A binder for this site on the S-Ena type endospore appendage of Bacillaceae has to cope with a mixed surface. Its strands carry charged side chains alongside valines and leucines, while its loops offer amides, hydroxyls and prolines. The chemical problem is to cover the nonpolar parts without leaving polar groups stripped of water and short of partners.

The target sequence is: MNCYNKPLGWKEDKCPPRPKVECKTVQFENCAPFSGTGNQSVNTIFDVESNNIPVIAAGTVENFSSQAINVRFERSVSNQPIVLLVQPQSSLTFVYDHLTRIATTGTAPEKTYHGSLKIQVNYSFETKCER

The starting binder, a nanobody, is: QVQLAESGGGLVQPGGSLRLSCSASGGTEYLWLMGWYRQAPGKQRELVASILFDGDGNTNYADSVKGRFTISRDNVEKRVYLEMNNLKPEDTAVYYCNARFDDDLYWGQGTQVTVSS

Residues are numbered sequentially along each chain, not by an antibody scheme. All structures and outcomes here come from computation, not from measurement. Each variant is built on, and compared with, the best design so far, called the working design.

The first variant is L105K, in CDR3, where the binder's leucine rests against target Asn39 and Gln40. This change is likely to be highly detrimental to binding. No reliable pose emerges, perhaps because a charge is poorly accommodated against this neutral loop.

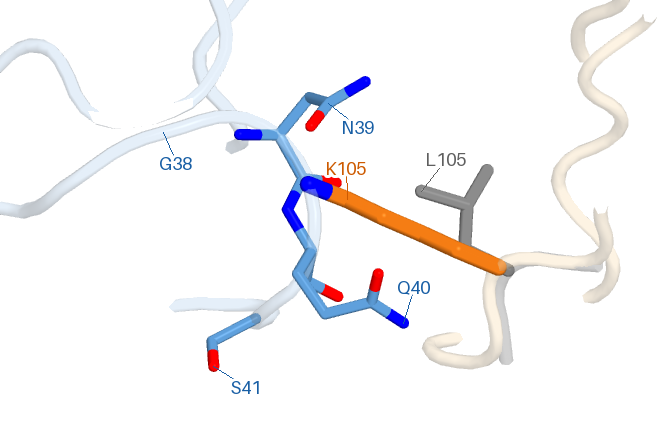
L105K laid onto the earlier design's pose near target Asn39 and Gln40, with the old side chain gray, the new one orange and target residues blue. Each close-up shows one of several predicted models, with close polar atoms joined by dashes; the text counts only contacts that most of the models share.

R100I replaces a CDR3 arginine that hydrogen-bonds to the backbone of the same two target residues. The prediction: a much worse binder. The model cannot settle on a pose. Isoleucine cannot make those bonds, and its short, branched shape presumably offers little in exchange.

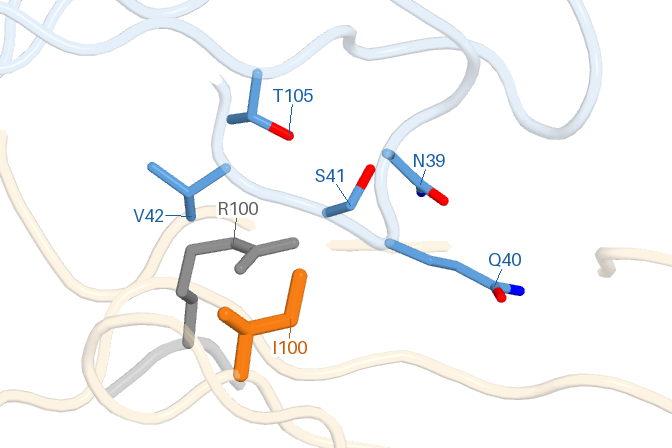
R100I beside target Asn39, Gln40, Val42 and Thr105.

Y30G/L105I removes a CDR1 tyrosine lying against target Gln80 and Pro81 and reshapes the leucine on target Asn39 and Gln40. Judged against the working design, the pair confers greatly diminished predicted binding. With two changes and no dependable pose, neither can be blamed alone.

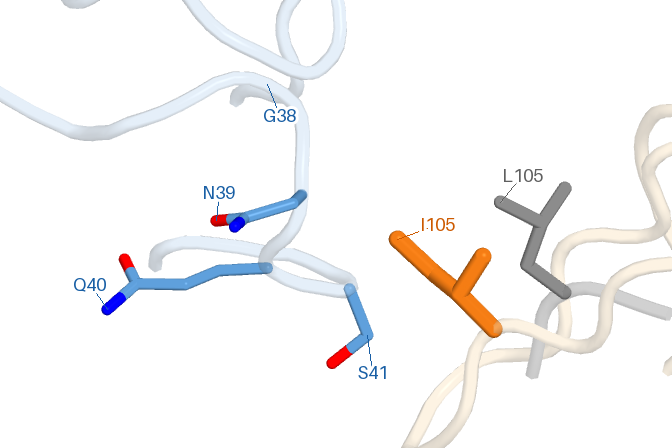
L105I beside target Asn39, Gln40 and Ser41.

G55E/D102G alters a CDR2 glycine with no lasting target contact and a CDR3 aspartate whose backbone hydrogen-bonds to target Arg72. The computed effect on binding is an improvement, and both changes enter the working design. Glu55 also makes no lasting contact, and Gly102 keeps the backbone bond, so the contacts do not explain the gain. Glycine might let the loop settle more easily, but its contribution is not isolated.

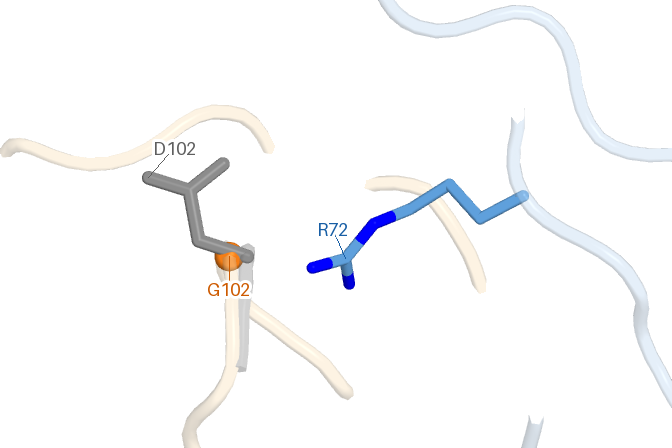
D102G beside target Arg72.

D103W replaces a CDR3 aspartate that touches target Val42 and forms salt bridges with target Arg72 and Arg101, though it also lies near the like-charged Glu74. In this variant, the modelled bond with the target is far weaker, and no convincing pose is found. A bulky neutral ring probably suits two positive side chains much less than a compact carboxylate does.

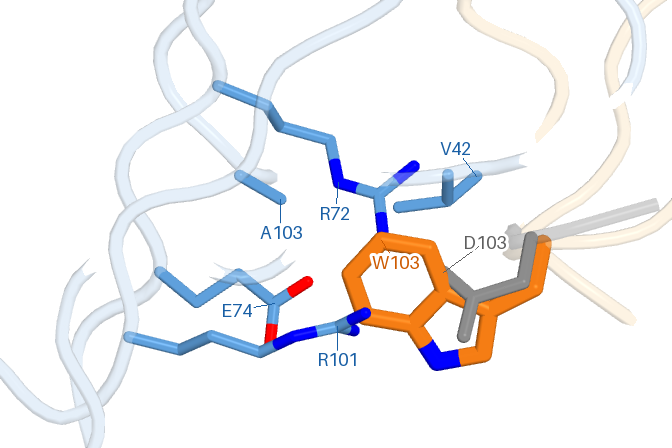
D103W laid onto the earlier design's pose near target Val42, Arg72, Glu74 and Arg101.

N98D/L105P changes a CDR3 asparagine that grazes target Asn39, together with the leucine on target Asn39 and Gln40. The pair is likely neutral for binding and is not kept. Asp98 remains marginal, and Pro105 rests on Gln40. Binder Arg100 loses its bond to Gln40, while binder Tyr30 and Trp107 gain packing on target Asn79 and Gln40, respectively. These shifts may cancel out.

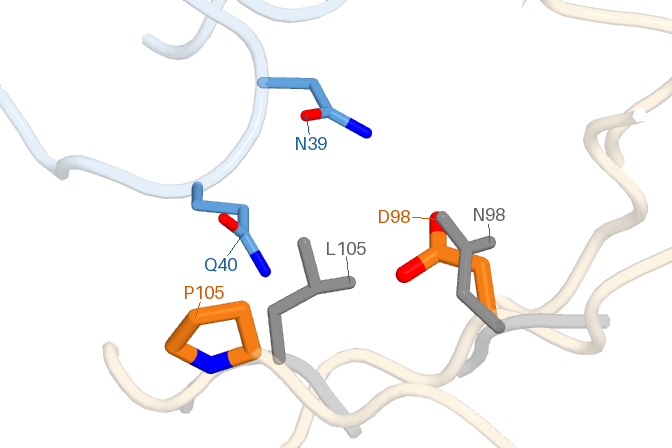
N98D/L105P beside target Asn39 and Gln40.

R100K keeps the charge of the arginine that bonds to the backbone of target Asn39 and Gln40. The computed result: a worse binder. Lysine holds the Asn39 bond and trades Gln40 for target Thr105. Positive charge alone seems insufficient, and arginine's broad, flat tip may fit better.

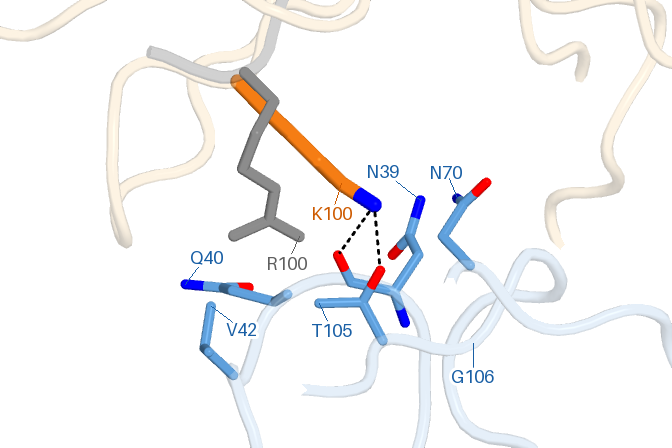
R100K among target Asn39, Gln40, Val42 and Thr105.

Y30S shrinks the tyrosine lying on target Gln80 and Pro81. It confers essentially no change in predicted binding, so the working design keeps tyrosine. Serine only brushes target Asn79, which suggests that the ring contributes little at this stage. It also casts some suspicion on L105I in the earlier pair, although glycine need not behave like serine.

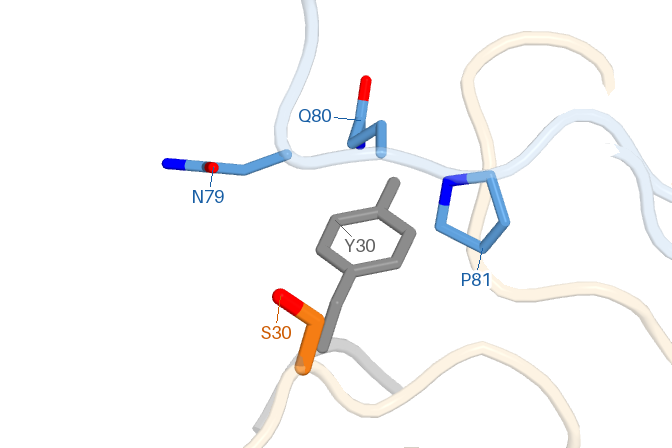
Y30S beside target Asn79, Gln80 and Pro81.

R100S puts a small polar residue in place of the arginine bonded to target Asn39 and Gln40. The expected effect on binding is a large reduction. Serine makes no sustained contact, and binder Trp107 loses its hydrogen bond to Gln40. Binder Trp32 now touches target Thr105 and binder Asn98 bonds to Asn39, but these apparently cannot make up for the vacated space.

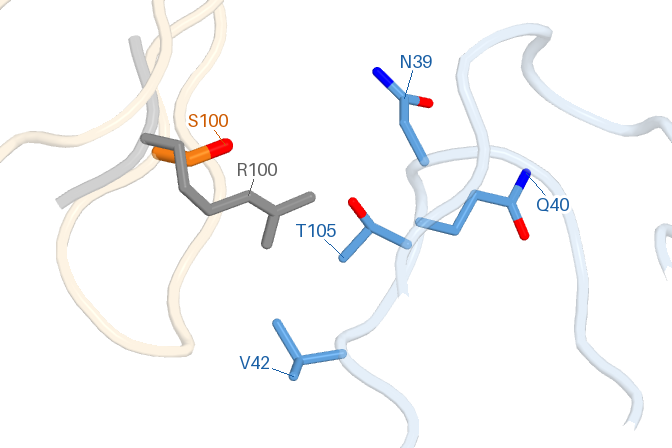
R100S among target Asn39, Gln40, Val42 and Thr105.

R100F exchanges the same arginine, with its two backbone partners, for an aromatic ring. Here the modelled bond with the target is stronger, and Phe100 joins the working design. The ring packs against target Ser41, Val42 and Thr105. Binder Asp103 gains a backbone-to-backbone hydrogen bond with Val42, although binder Trp107 loses its bond to Gln40. The likely lesson is that this spot rewards a large, flat group: arginine and phenylalanine provide one, whereas lysine, isoleucine and serine do not.

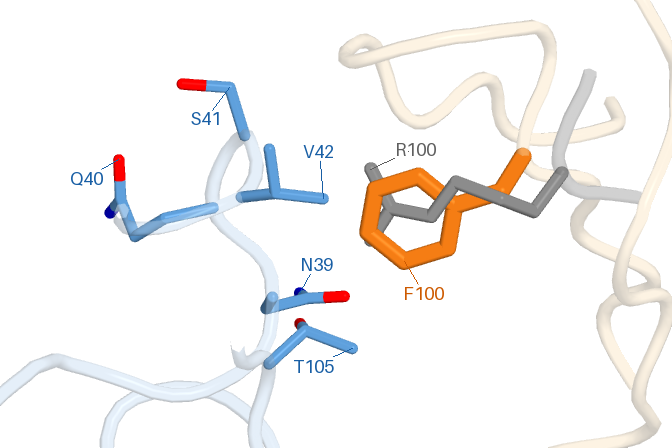
R100F among target Asn39, Gln40, Ser41, Val42 and Thr105.

D104I changes a CDR3 aspartate that only skims target Ser41. It is likely neutral for binding and is left behind. Isoleucine finds no regular partner, so the added nonpolar surface probably has nothing to cover.

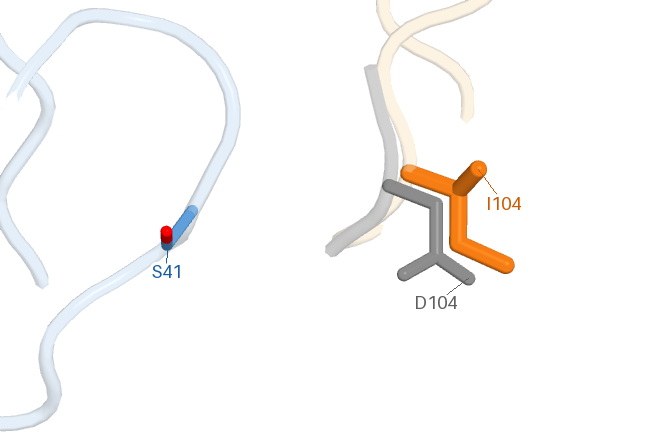
D104I beside target Ser41.

F100G/G102Y removes the ring on target Ser41, Val42 and Thr105 and adds one at the glycine whose backbone bonds to target Arg72. The prediction: a much worse binder. Tyr102 keeps that bond and adds hydrogen bonds to target Glu74 and Arg101, while binder Leu105 picks up Ser41. However, Gly100 has no stable contact, and binder Asp103 loses its backbone bond to Val42. Given the serine result, emptying position 100 is the likelier cause, though the tyrosine is never tested alone.

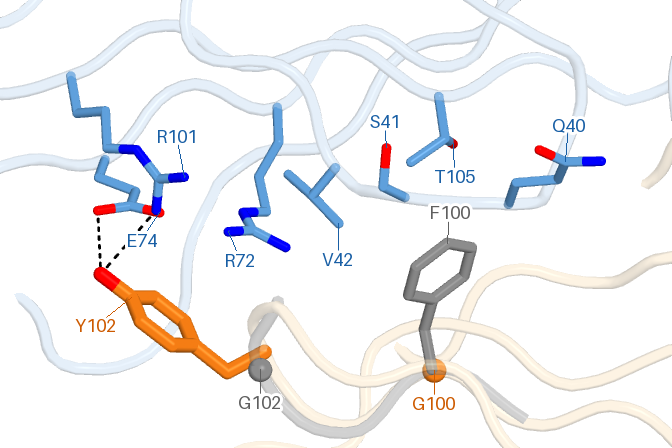
F100G/G102Y among target Ser41, Val42, Arg72, Glu74, Arg101 and Thr105.

L52A/L105A trims two leucines, one in CDR2 on target Val83 and one in CDR3 that by now packs only on target Asn39. The pair confers improved predicted binding and is carried forward. Ala52 still touches Val83, while Ala105 rests on target Gln40 and forms a backbone-to-backbone hydrogen bond with it. Elsewhere, binder Leu33 meets target Asn70, the backbone of binder Phe53 bonds to target Gln80, and binder Asp54 bonds to the Val83 backbone. Smaller side chains plausibly let the chains approach more closely, but the credit cannot be divided.

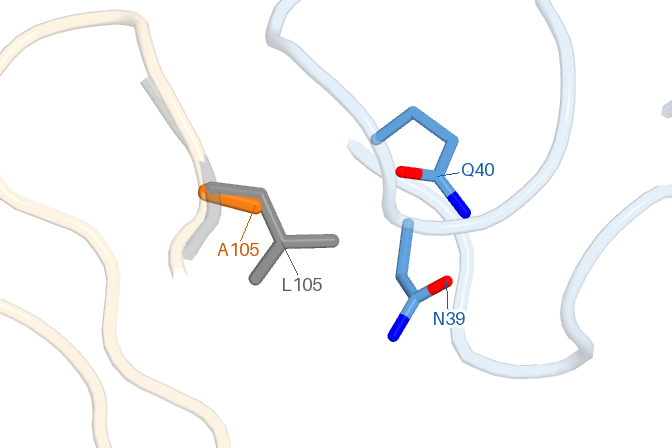
L105A beside target Asn39 and Gln40.

D54N/N58V alters two CDR2 residues that both hydrogen-bond to the backbone of target Val83, with Asp54 also lying against Val83 and target Gln80. The computed effect on binding is neutral, and the pair is not adopted. Asn54 bonds to the backbone of target Pro81 instead, Val58 hardly reaches Val83, and the new contacts of binder Leu33 and Phe53 disappear. Those interactions therefore look dispensable, or at least replaceable.

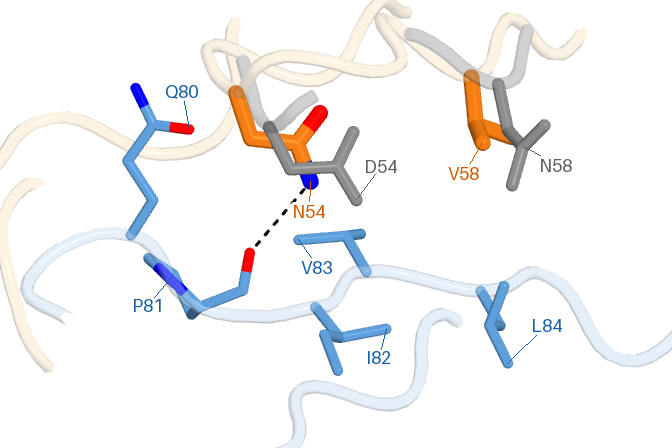
D54N/N58V beside target Gln80, Pro81 and Val83.

L33M/D54E lengthens the CDR1 leucine on target Asn70 and the aspartate on target Gln80 and Val83. In this variant, the predicted bond with the target is weaker, so the working design stands. Met33 still touches Asn70. Glu54 touches Val83 without a hydrogen bond, and binder Phe53 loses its bond to Gln80. Glutamate may be too long to engage the backbone, though methionine could also contribute.

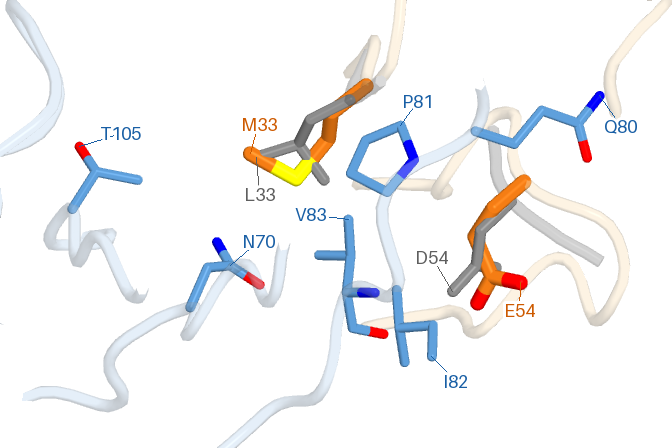
L33M/D54E among target Asn70, Gln80 and Val83.

F53W/D54L enlarges the phenylalanine whose backbone bonds to target Gln80 and makes the aspartate on Gln80 and Val83 nonpolar. The pair is likely detrimental to binding and is not kept. Trp53 has no persistent contact, while Leu54 spreads along the target from Gln80 to Val83 but makes no hydrogen bond. This stretch may prefer a polar partner to extra packing, although the tryptophan's part is unresolved.

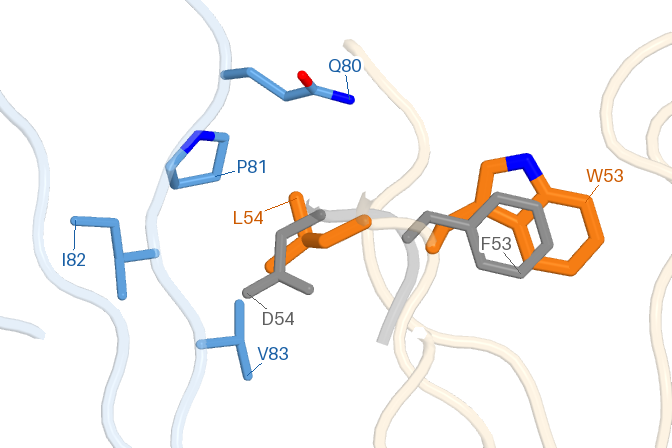
F53W/D54L beside target Gln80, Pro81, Ile82 and Val83.

The best design overall carries L52A/G55E/R100F/D102G/L105A. It is predicted to bind far better than the start, with a confidently modelled interface.

Its sequence is: QVQLAESGGGLVQPGGSLRLSCSASGGTEYLWLMGWYRQAPGKQRELVASIAFDEDGNTNYADSVKGRFTISRDNVEKRVYLEMNNLKPEDTAVYYCNAFFGDDAYWGQGTQVTVSS

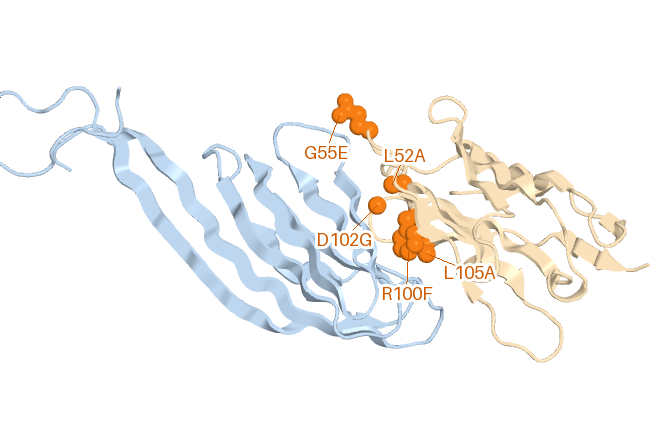
The final complex, with the target pale blue, the binder pale orange and side chains that differ from the start as orange spheres.

The predictions favor a binder anchored by two CDR3 positions. Position 100 does best with a large, flat side chain, phenylalanine above all among those tried, covering target Ser41, Val42 and Thr105. Position 103 appears to need its aspartate, facing target Arg72 and Arg101, though only tryptophan is tried against it. Around these anchors, the favored design has small residues at 52, 102 and 105, each introduced as part of a pair, and a short polar residue at 54 that bonds to the target backbone. Binder Trp32 on target Val42, Arg72 and Val83, and framework Tyr37 on target Asn39, Thr107 and Pro109, add broad contacts that remain untested. Positions 30 and 104 seem tolerant at the stages where they are changed.

The predictions disfavor small or branched residues at 100, a bulky neutral ring at 103 and lysine at 105. Less certainly, they also disfavor isoleucine at 105 and glutamate or leucine at 54.